The starting design was a helical minibinder of 66 residues, set against a DUF4258 domain-containing protein from Halobacteriovoraceae.

Target: MRTSEHAINRFKKRIGVELSYEELTEVETLISKQECSELVKWEKGNDVSVYKVKWRELTFYAIYNTEAEKIISFKNLDEDIYIDAEKYFNEY

Starting design: QSGFTEDEIEDFIENVIINYGGDPKLAFKLIKKVLKLSDQEILDLLEMDGYSRTYKAFKKVIKENQ

Predicted structure:
């Protein structure tokens, strides 16, 4: 699975732990069942949401495709999840 | 800026989509302005990473611009 492979690579890079496909499914299940996971960022019309997830001894952000019920990517808690478009368009 | 690594490109697109995926015209414009990628390069990245609804929305924006 290309998306699952991408998500596992992101977890290793950003969190430092190598997930198996079974472990990735475990984390996805936490989000779909709303257990040990909290929606922290989503807006209407967006197929992507950000969850703060606690899994084992780890806490991290998961970037989640709600329609597919799949994790696309991960971020550690120190990473910025906000961007201000106006700063890029607001030129003198 | 020229010289973005693949990881930096994906991180920026990821951040744009989580913040502006509900406004695909704005999201697409922002990606084009900052990353200087072709329309097809952007579409390929979205498809590869699993942004299925955004991928479809960006295709529509691109078609409307032709």
């Amino acid at each position: 699975m290309r998306t699952s492979e991408h998500a596992i690579n992101r977890f290793k890079k950003r969190i430092g732990v190598e997930l198996s496909y079974e472990e990735l499914t475990e984390v996805e299940t936490l989000i779909s069942k709303q257990e040990c996971s909290e929606l922290v960022k989503w807006e209407k019309g967006n197929d992507v949401s950000v969850y703060k997830v606690k899994w084992r001894e780890l806490t991290f952000y998961a970037i989640y495709n709600t329609e597919a019920e799949k994790i696309i990517s991960f971020k550690n808690l120190d990473e910025d999840i906000y961007i201000d478009a106006e700063k890029y368009f607001n030129e003198y | 800026q020229s010289g973005f690594t693949e990881d930096e490109i994906e991180d920026f697109i990821e951040n744009v989509i989580i913040n502006y995926g509900g406004d695909p015209k704005l999201a697409f414009k922002l990606i084009k302005k900052v990353l200087k990628l072709s329309d097809q390069e952007i579409l390929d990245l979205l498809e590869m990473d699993g942004y299925s609804r955004t991928y479809k929305a960006f295709k529509k924006v691109i078609k409307e611009n032709q």

The binder's first helix laid acidic side chains against the target's Arg10, Lys13, Arg14 and Lys75, and nonpolar ones against its Val50, Ile63, Ile81 and Ile83. The second helix covered the target's Tyr88 and Phe89, while the stretch around the third reached its His6 and Ile72. All structures and binding effects described here were predicted by computation, and none was measured. Each round altered the template, meaning the best design up to that point.

## Round 1: F12L

The replacement F12L scored level with the template and was not kept. The binder's phenylalanine had rested on the target's Ile83 and Tyr88. The smaller leucine reached only Tyr88, so the contact with Ile83 appeared dispensable.

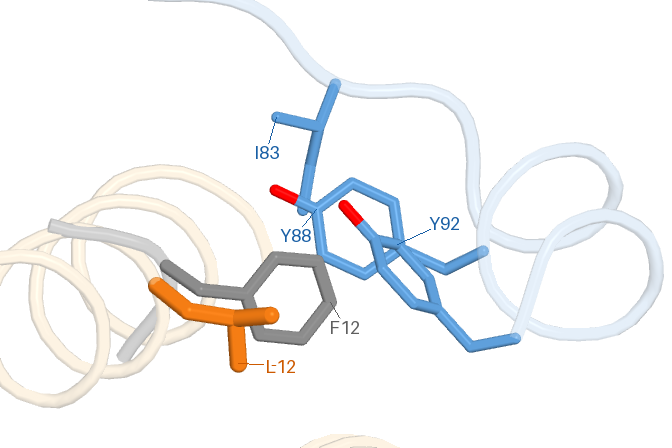
F12L beside target Ile83, Tyr88 and Tyr92, with the old side chain gray, the new one orange and target residues blue. Dashes in these pictures mark polar contacts in a single prediction; the text follows the consensus of the predictions, so the two can differ.

## Round 2: L30V

L30V, in the second helix, made no appreciable difference and was set aside. Leucine had touched the target's Ala85, Tyr88 and Phe89. Valine, one carbon shorter, lost Tyr88 but still offered the other two a nonpolar surface.

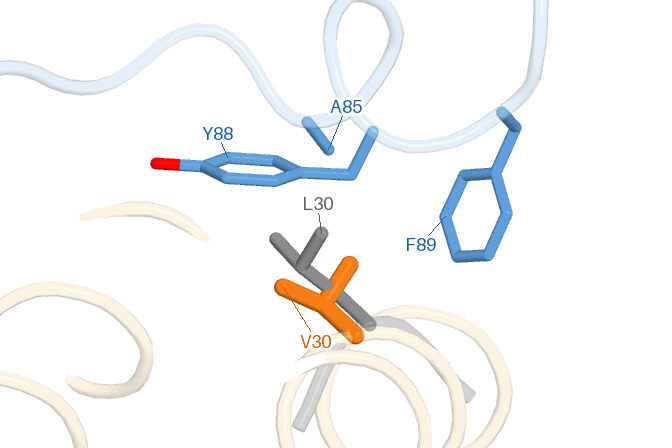
L30V with target Ala85, Tyr88 and Phe89.

## Round 3: E10H and E14L

Together, E10H and E14L scored below the template. The binder's Glu10 had formed a salt bridge with target Arg10, whereas histidine found no lasting partner. Binder Glu14 had paired with target Arg14 and Lys75 and hydrogen-bonded to Ser73, but leucine kept only its packing against Ile63. Removing two negative charges from beside a basic surface probably explained the decline.

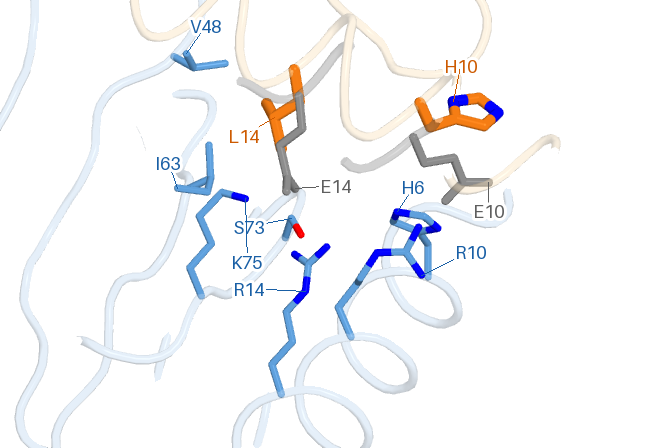
E10H and E14L among target Arg10, Arg14, Ile63, Ser73 and Lys75.

## Round 4: D49E

With D49E, the design scored much as before, and the template stood. Both acids lay against the target's His6, so lengthening this third-helix side chain changed neither its charge nor its partner.

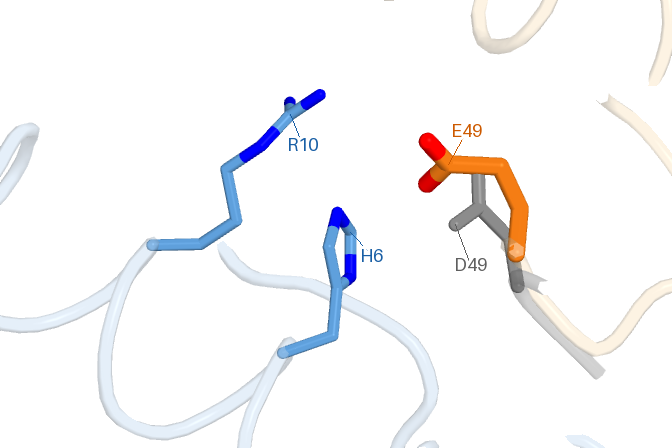
D49E near target His6 and Arg10.

## Round 5: F12K and K29E

The pair F12K and K29E was computed to be neutral and was dropped. Lysine at binder position 12 gave up the target's Ile83 and Tyr88 and only grazed Tyr92, while glutamate at 29 nearly lost touch with Phe89. New contacts elsewhere, including a salt bridge from binder Asp11 to target Lys75, may have compensated.

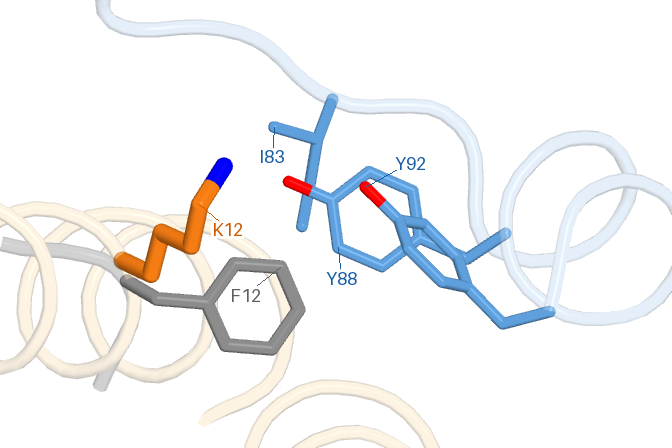
F12K with target Ile83, Tyr88 and Tyr92.

## Round 6: I18N and D49E

Combining I18N with D49E was computed to be unfavorable. The binder's Ile18 had nestled among target Val50, Ile63 and Ile81. Polar asparagine retained only Ile63, adding a backbone hydrogen bond with Asn46. Binder Glu49 gained a salt bridge to target Arg10. Since D49E alone had been neutral, the lost nonpolar packing was the likelier cause.

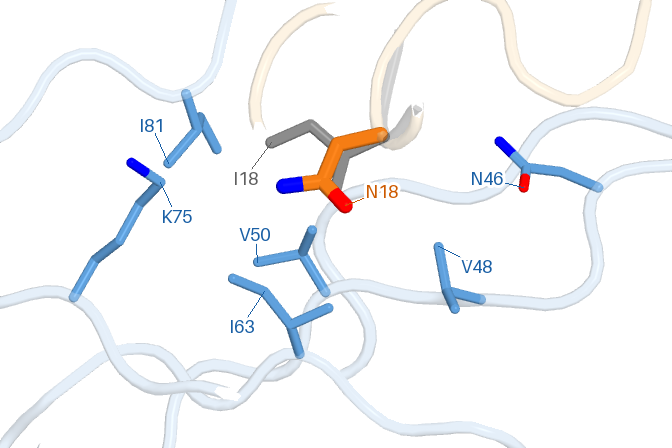
I18N near target Asn46, Val50, Ile63 and Ile81.

## Round 7: L26F

L26F scored on a par with the template and was not adopted. The larger ring kept leucine's contact with target Phe89 and also reached Ala85, but this extra coverage brought no predicted benefit.

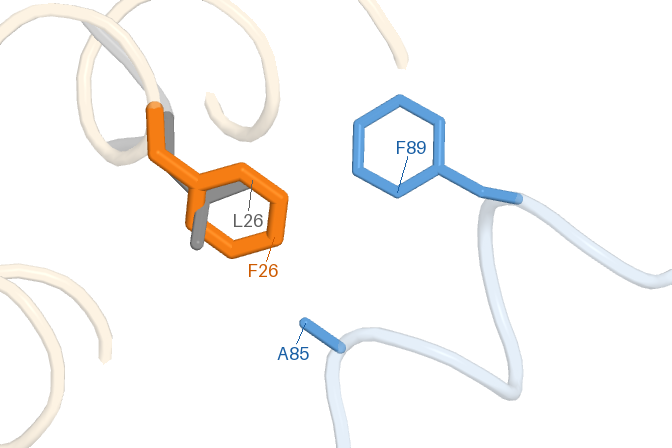
L26F against target Ala85 and Phe89.

## Round 8: F12I

F12I was computed to have little effect, leaving the template in place. Like leucine earlier, isoleucine held the target's Tyr88 and released Ile83. Binder position 12 evidently did not need an aromatic ring.

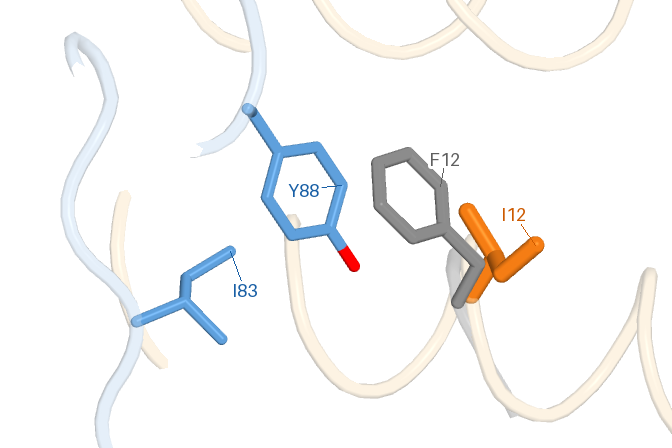
F12I beside target Ile83 and Tyr88.

## Round 9: D49L

D49L scored above the template and took its place. Leucine leaned on the target's His6, as aspartate had. A nonpolar side chain plausibly covered that ring at less cost than a carboxylate, which is reluctant to shed its water. Elsewhere, binder Ser52 gained a hydrogen bond to target Asn65, and binder Val16 took over from Phe12 against target Ile83.

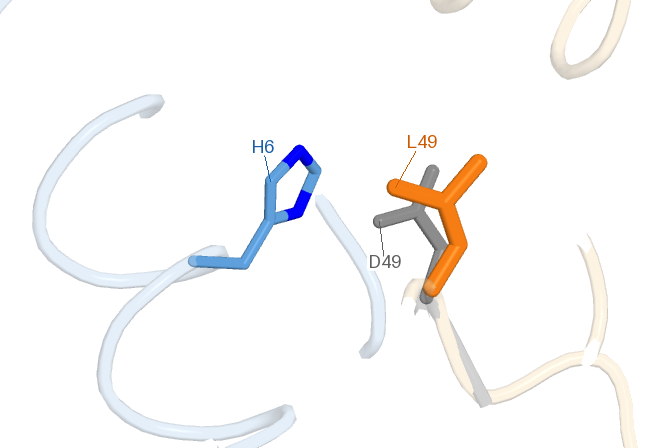
D49L against target His6.

## Round 10: E14Y and S52T

The design carrying E14Y and S52T scored far below the template. Tyrosine at binder position 14 packed against target Val50, Ile63 and Lys75 and hydrogen-bonded to the Ile81 backbone, but forfeited the salt bridges to Arg14 and Lys75. Binder Ile18 also lost target Ile63, while Thr52 preserved serine's bond to target Asn65. Lost charge and added bulk at 14 were the likely culprits, although neither replacement was tested alone.

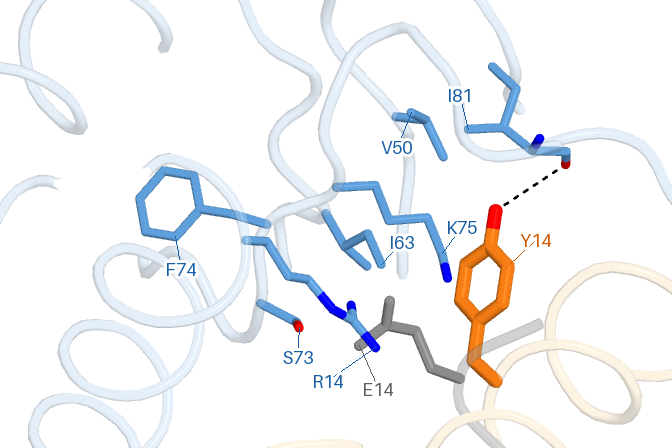
E14Y among target Arg14, Val50, Ile63, Lys75 and Ile81.

## Round 11: E14D and D23R

E14D with D23R was computed to be favorable, and both entered the template. The shorter acid at binder position 14 exchanged target Arg14 and Lys75 for a salt bridge with Arg10, while staying against Ile63. In the binder's loop, Asp23 had lacked a stable partner, but arginine paired with target Glu43. Either change could have contributed.

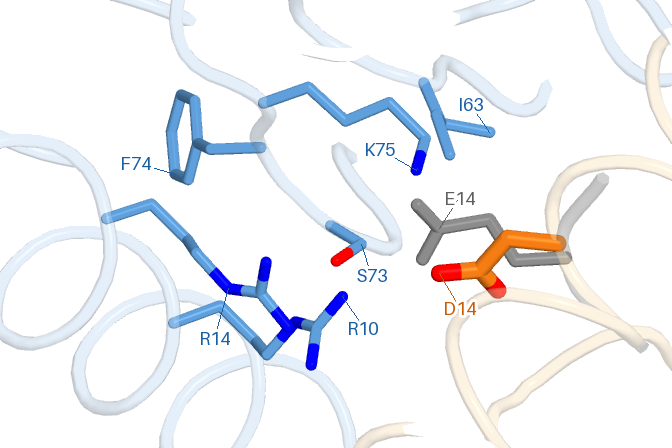
E14D with target Arg10, Arg14, Ile63 and Lys75.

## Round 12: I18E and S52T

I18E and S52T together were computed to be strongly unfavorable. Glutamate at binder position 18 formed a salt bridge with target Lys75 but lost isoleucine's contacts with Lys41 and Ile81. Position 52 hardly met the target as either serine or threonine. Placing a charge against target Val50 and Ile63 probably cost more than the bridge returned, though a share for S52T could not be excluded.

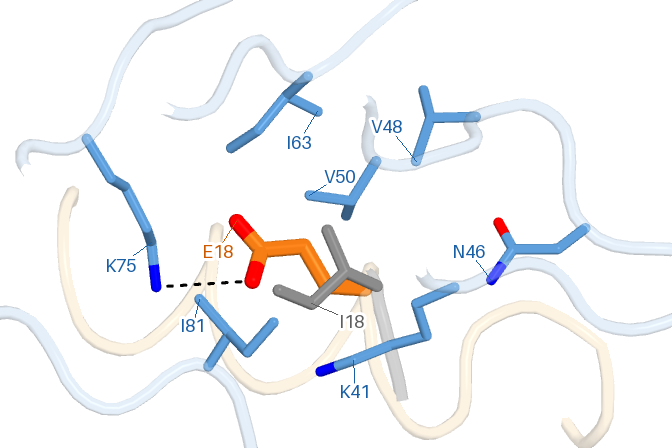
I18E among target Lys41, Val50, Ile63, Lys75 and Ile81.

## Round 13: K29M and L49Y

K29M and L49Y jointly scored about even with the template, and neither was retained. Methionine lay on target Phe89 as lysine had, and tyrosine succeeded leucine on target His6. This fitted the idea that an uncharged packing surface at binder position 49 mattered more than its exact shape.

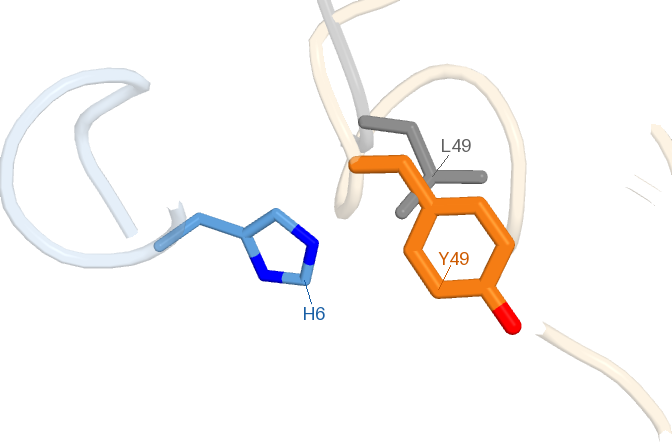
L49Y against target His6.

## Round 14: G22S

The loop replacement G22S was computed to be neither favorable nor unfavorable, and glycine stayed. It had only brushed the target loop from Glu43 to Asn46. Serine hydrogen-bonded to Glu43 and touched Gly45, but such a bond may merely replace one made to water.

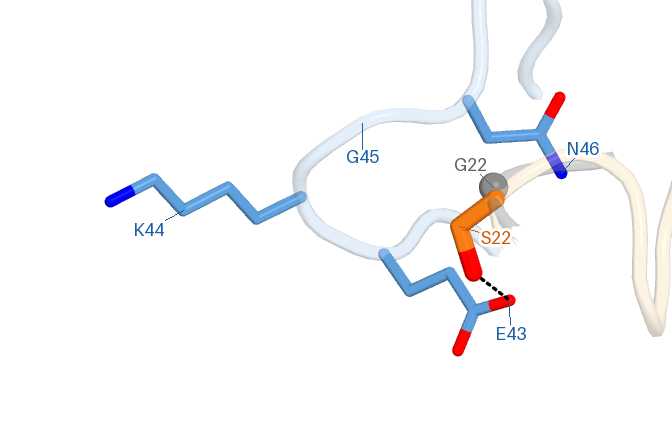
G22S beside the target loop from Glu43 to Asn46.

## Round 15: L49D

Restoring aspartate through L49D scored below the template. Both side chains contacted target His6, so the pairing alone did not explain the difference. The result nevertheless mirrored round 9 and supported keeping leucine.

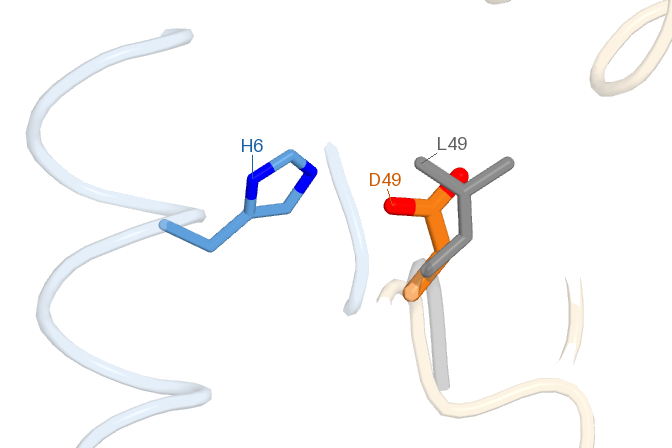
L49D against target His6.

## Round 16: Y51L

Y51L scored above the template and was carried forward. This binder loop residue had covered target Val48 and Ile72 as tyrosine, and as leucine it met Asn65 and Ile72. The smaller side chain may have let the binder settle more snugly, since its Met48 now reached target Arg2 and its Asp14 hydrogen-bonded to target Ser73.

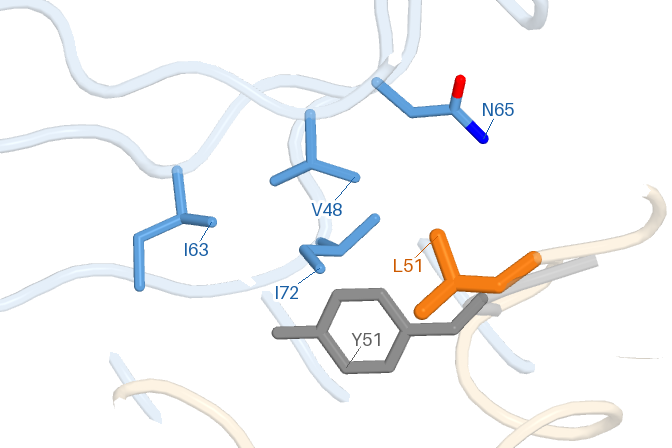
Y51L among target Val48, Asn65 and Ile72.

## Round 17: D11Y

D11Y was computed to be highly unfavorable. The binder's Asp11 had bridged target Arg10 and Arg14, albeit near the like-charged Glu79. Tyrosine packed on Glu79 and hydrogen-bonded to the Asp80 backbone, but both salt bridges vanished, as did one between binder Asp7 and target Arg10. That charge network apparently outweighed any relief from repulsion.

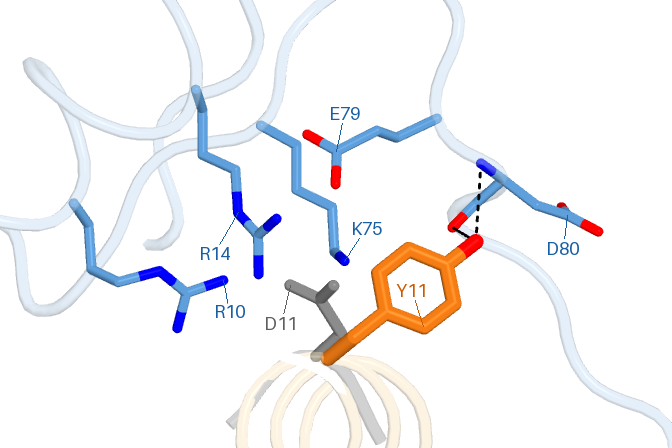
D11Y near target Arg10, Arg14, Glu79 and Asp80.

## Round 18: D14E

The reversion D14E scored below the template, so aspartate remained. Glutamate kept the contacts with target Arg10, Ile63 and Ser73, and even added a hydrogen bond to His6 and a salt bridge to Lys75. These contacts did not account for the decline, but the comparison suggested that the shorter acid had contributed in round 11.

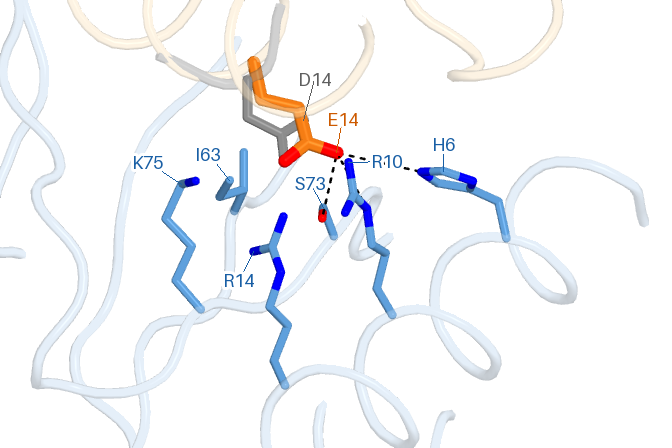
D14E with target His6, Arg10, Ile63, Ser73 and Lys75.

## The resulting design

The best design carried E14D, D23R, D49L and Y51L. It scored far above the starting design, and its interface was predicted with confidence.

Final design: QSGFTEDEIEDFIDNVIINYGGRPKLAFKLIKKVLKLSDQEILDLLEMLGLSRTYKAFKKVIKENQ

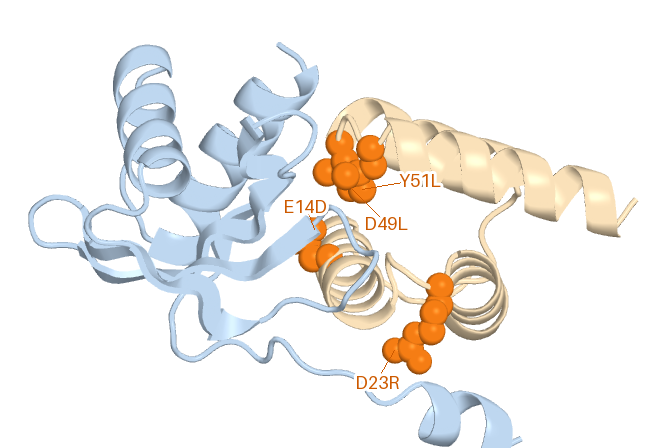
The final complex, with the target pale blue, the binder pale orange and the side chains that differ from the start as orange spheres.

The predictions favored an acidic first helix facing the target's Arg10, Lys13 and Arg14, with aspartate at binder positions 11 and 14, supported by Asp7 and Glu10. They also favored isoleucine at 18 against target Val50, Ile63 and Ile81, leucine rather than an acid at 49 on target His6, and leucine at 51 beside target Ile72. Binder Arg23 complemented target Glu43, although its separate value was untested, as was that of binder Asn15, Asn19 and Tyr20, which hydrogen-bonded to the target backbone between Asp80 and Ala85.

Binder positions 12, 26, 29 and 30, around target Tyr88 and Phe89, tolerated the replacements tried without gaining from them. The changes to avoid, on these predictions, were bulky or nonpolar residues in place of the acids at 11 and 14, and polar or charged residues at 18, even when they offered a new hydrogen bond or salt bridge.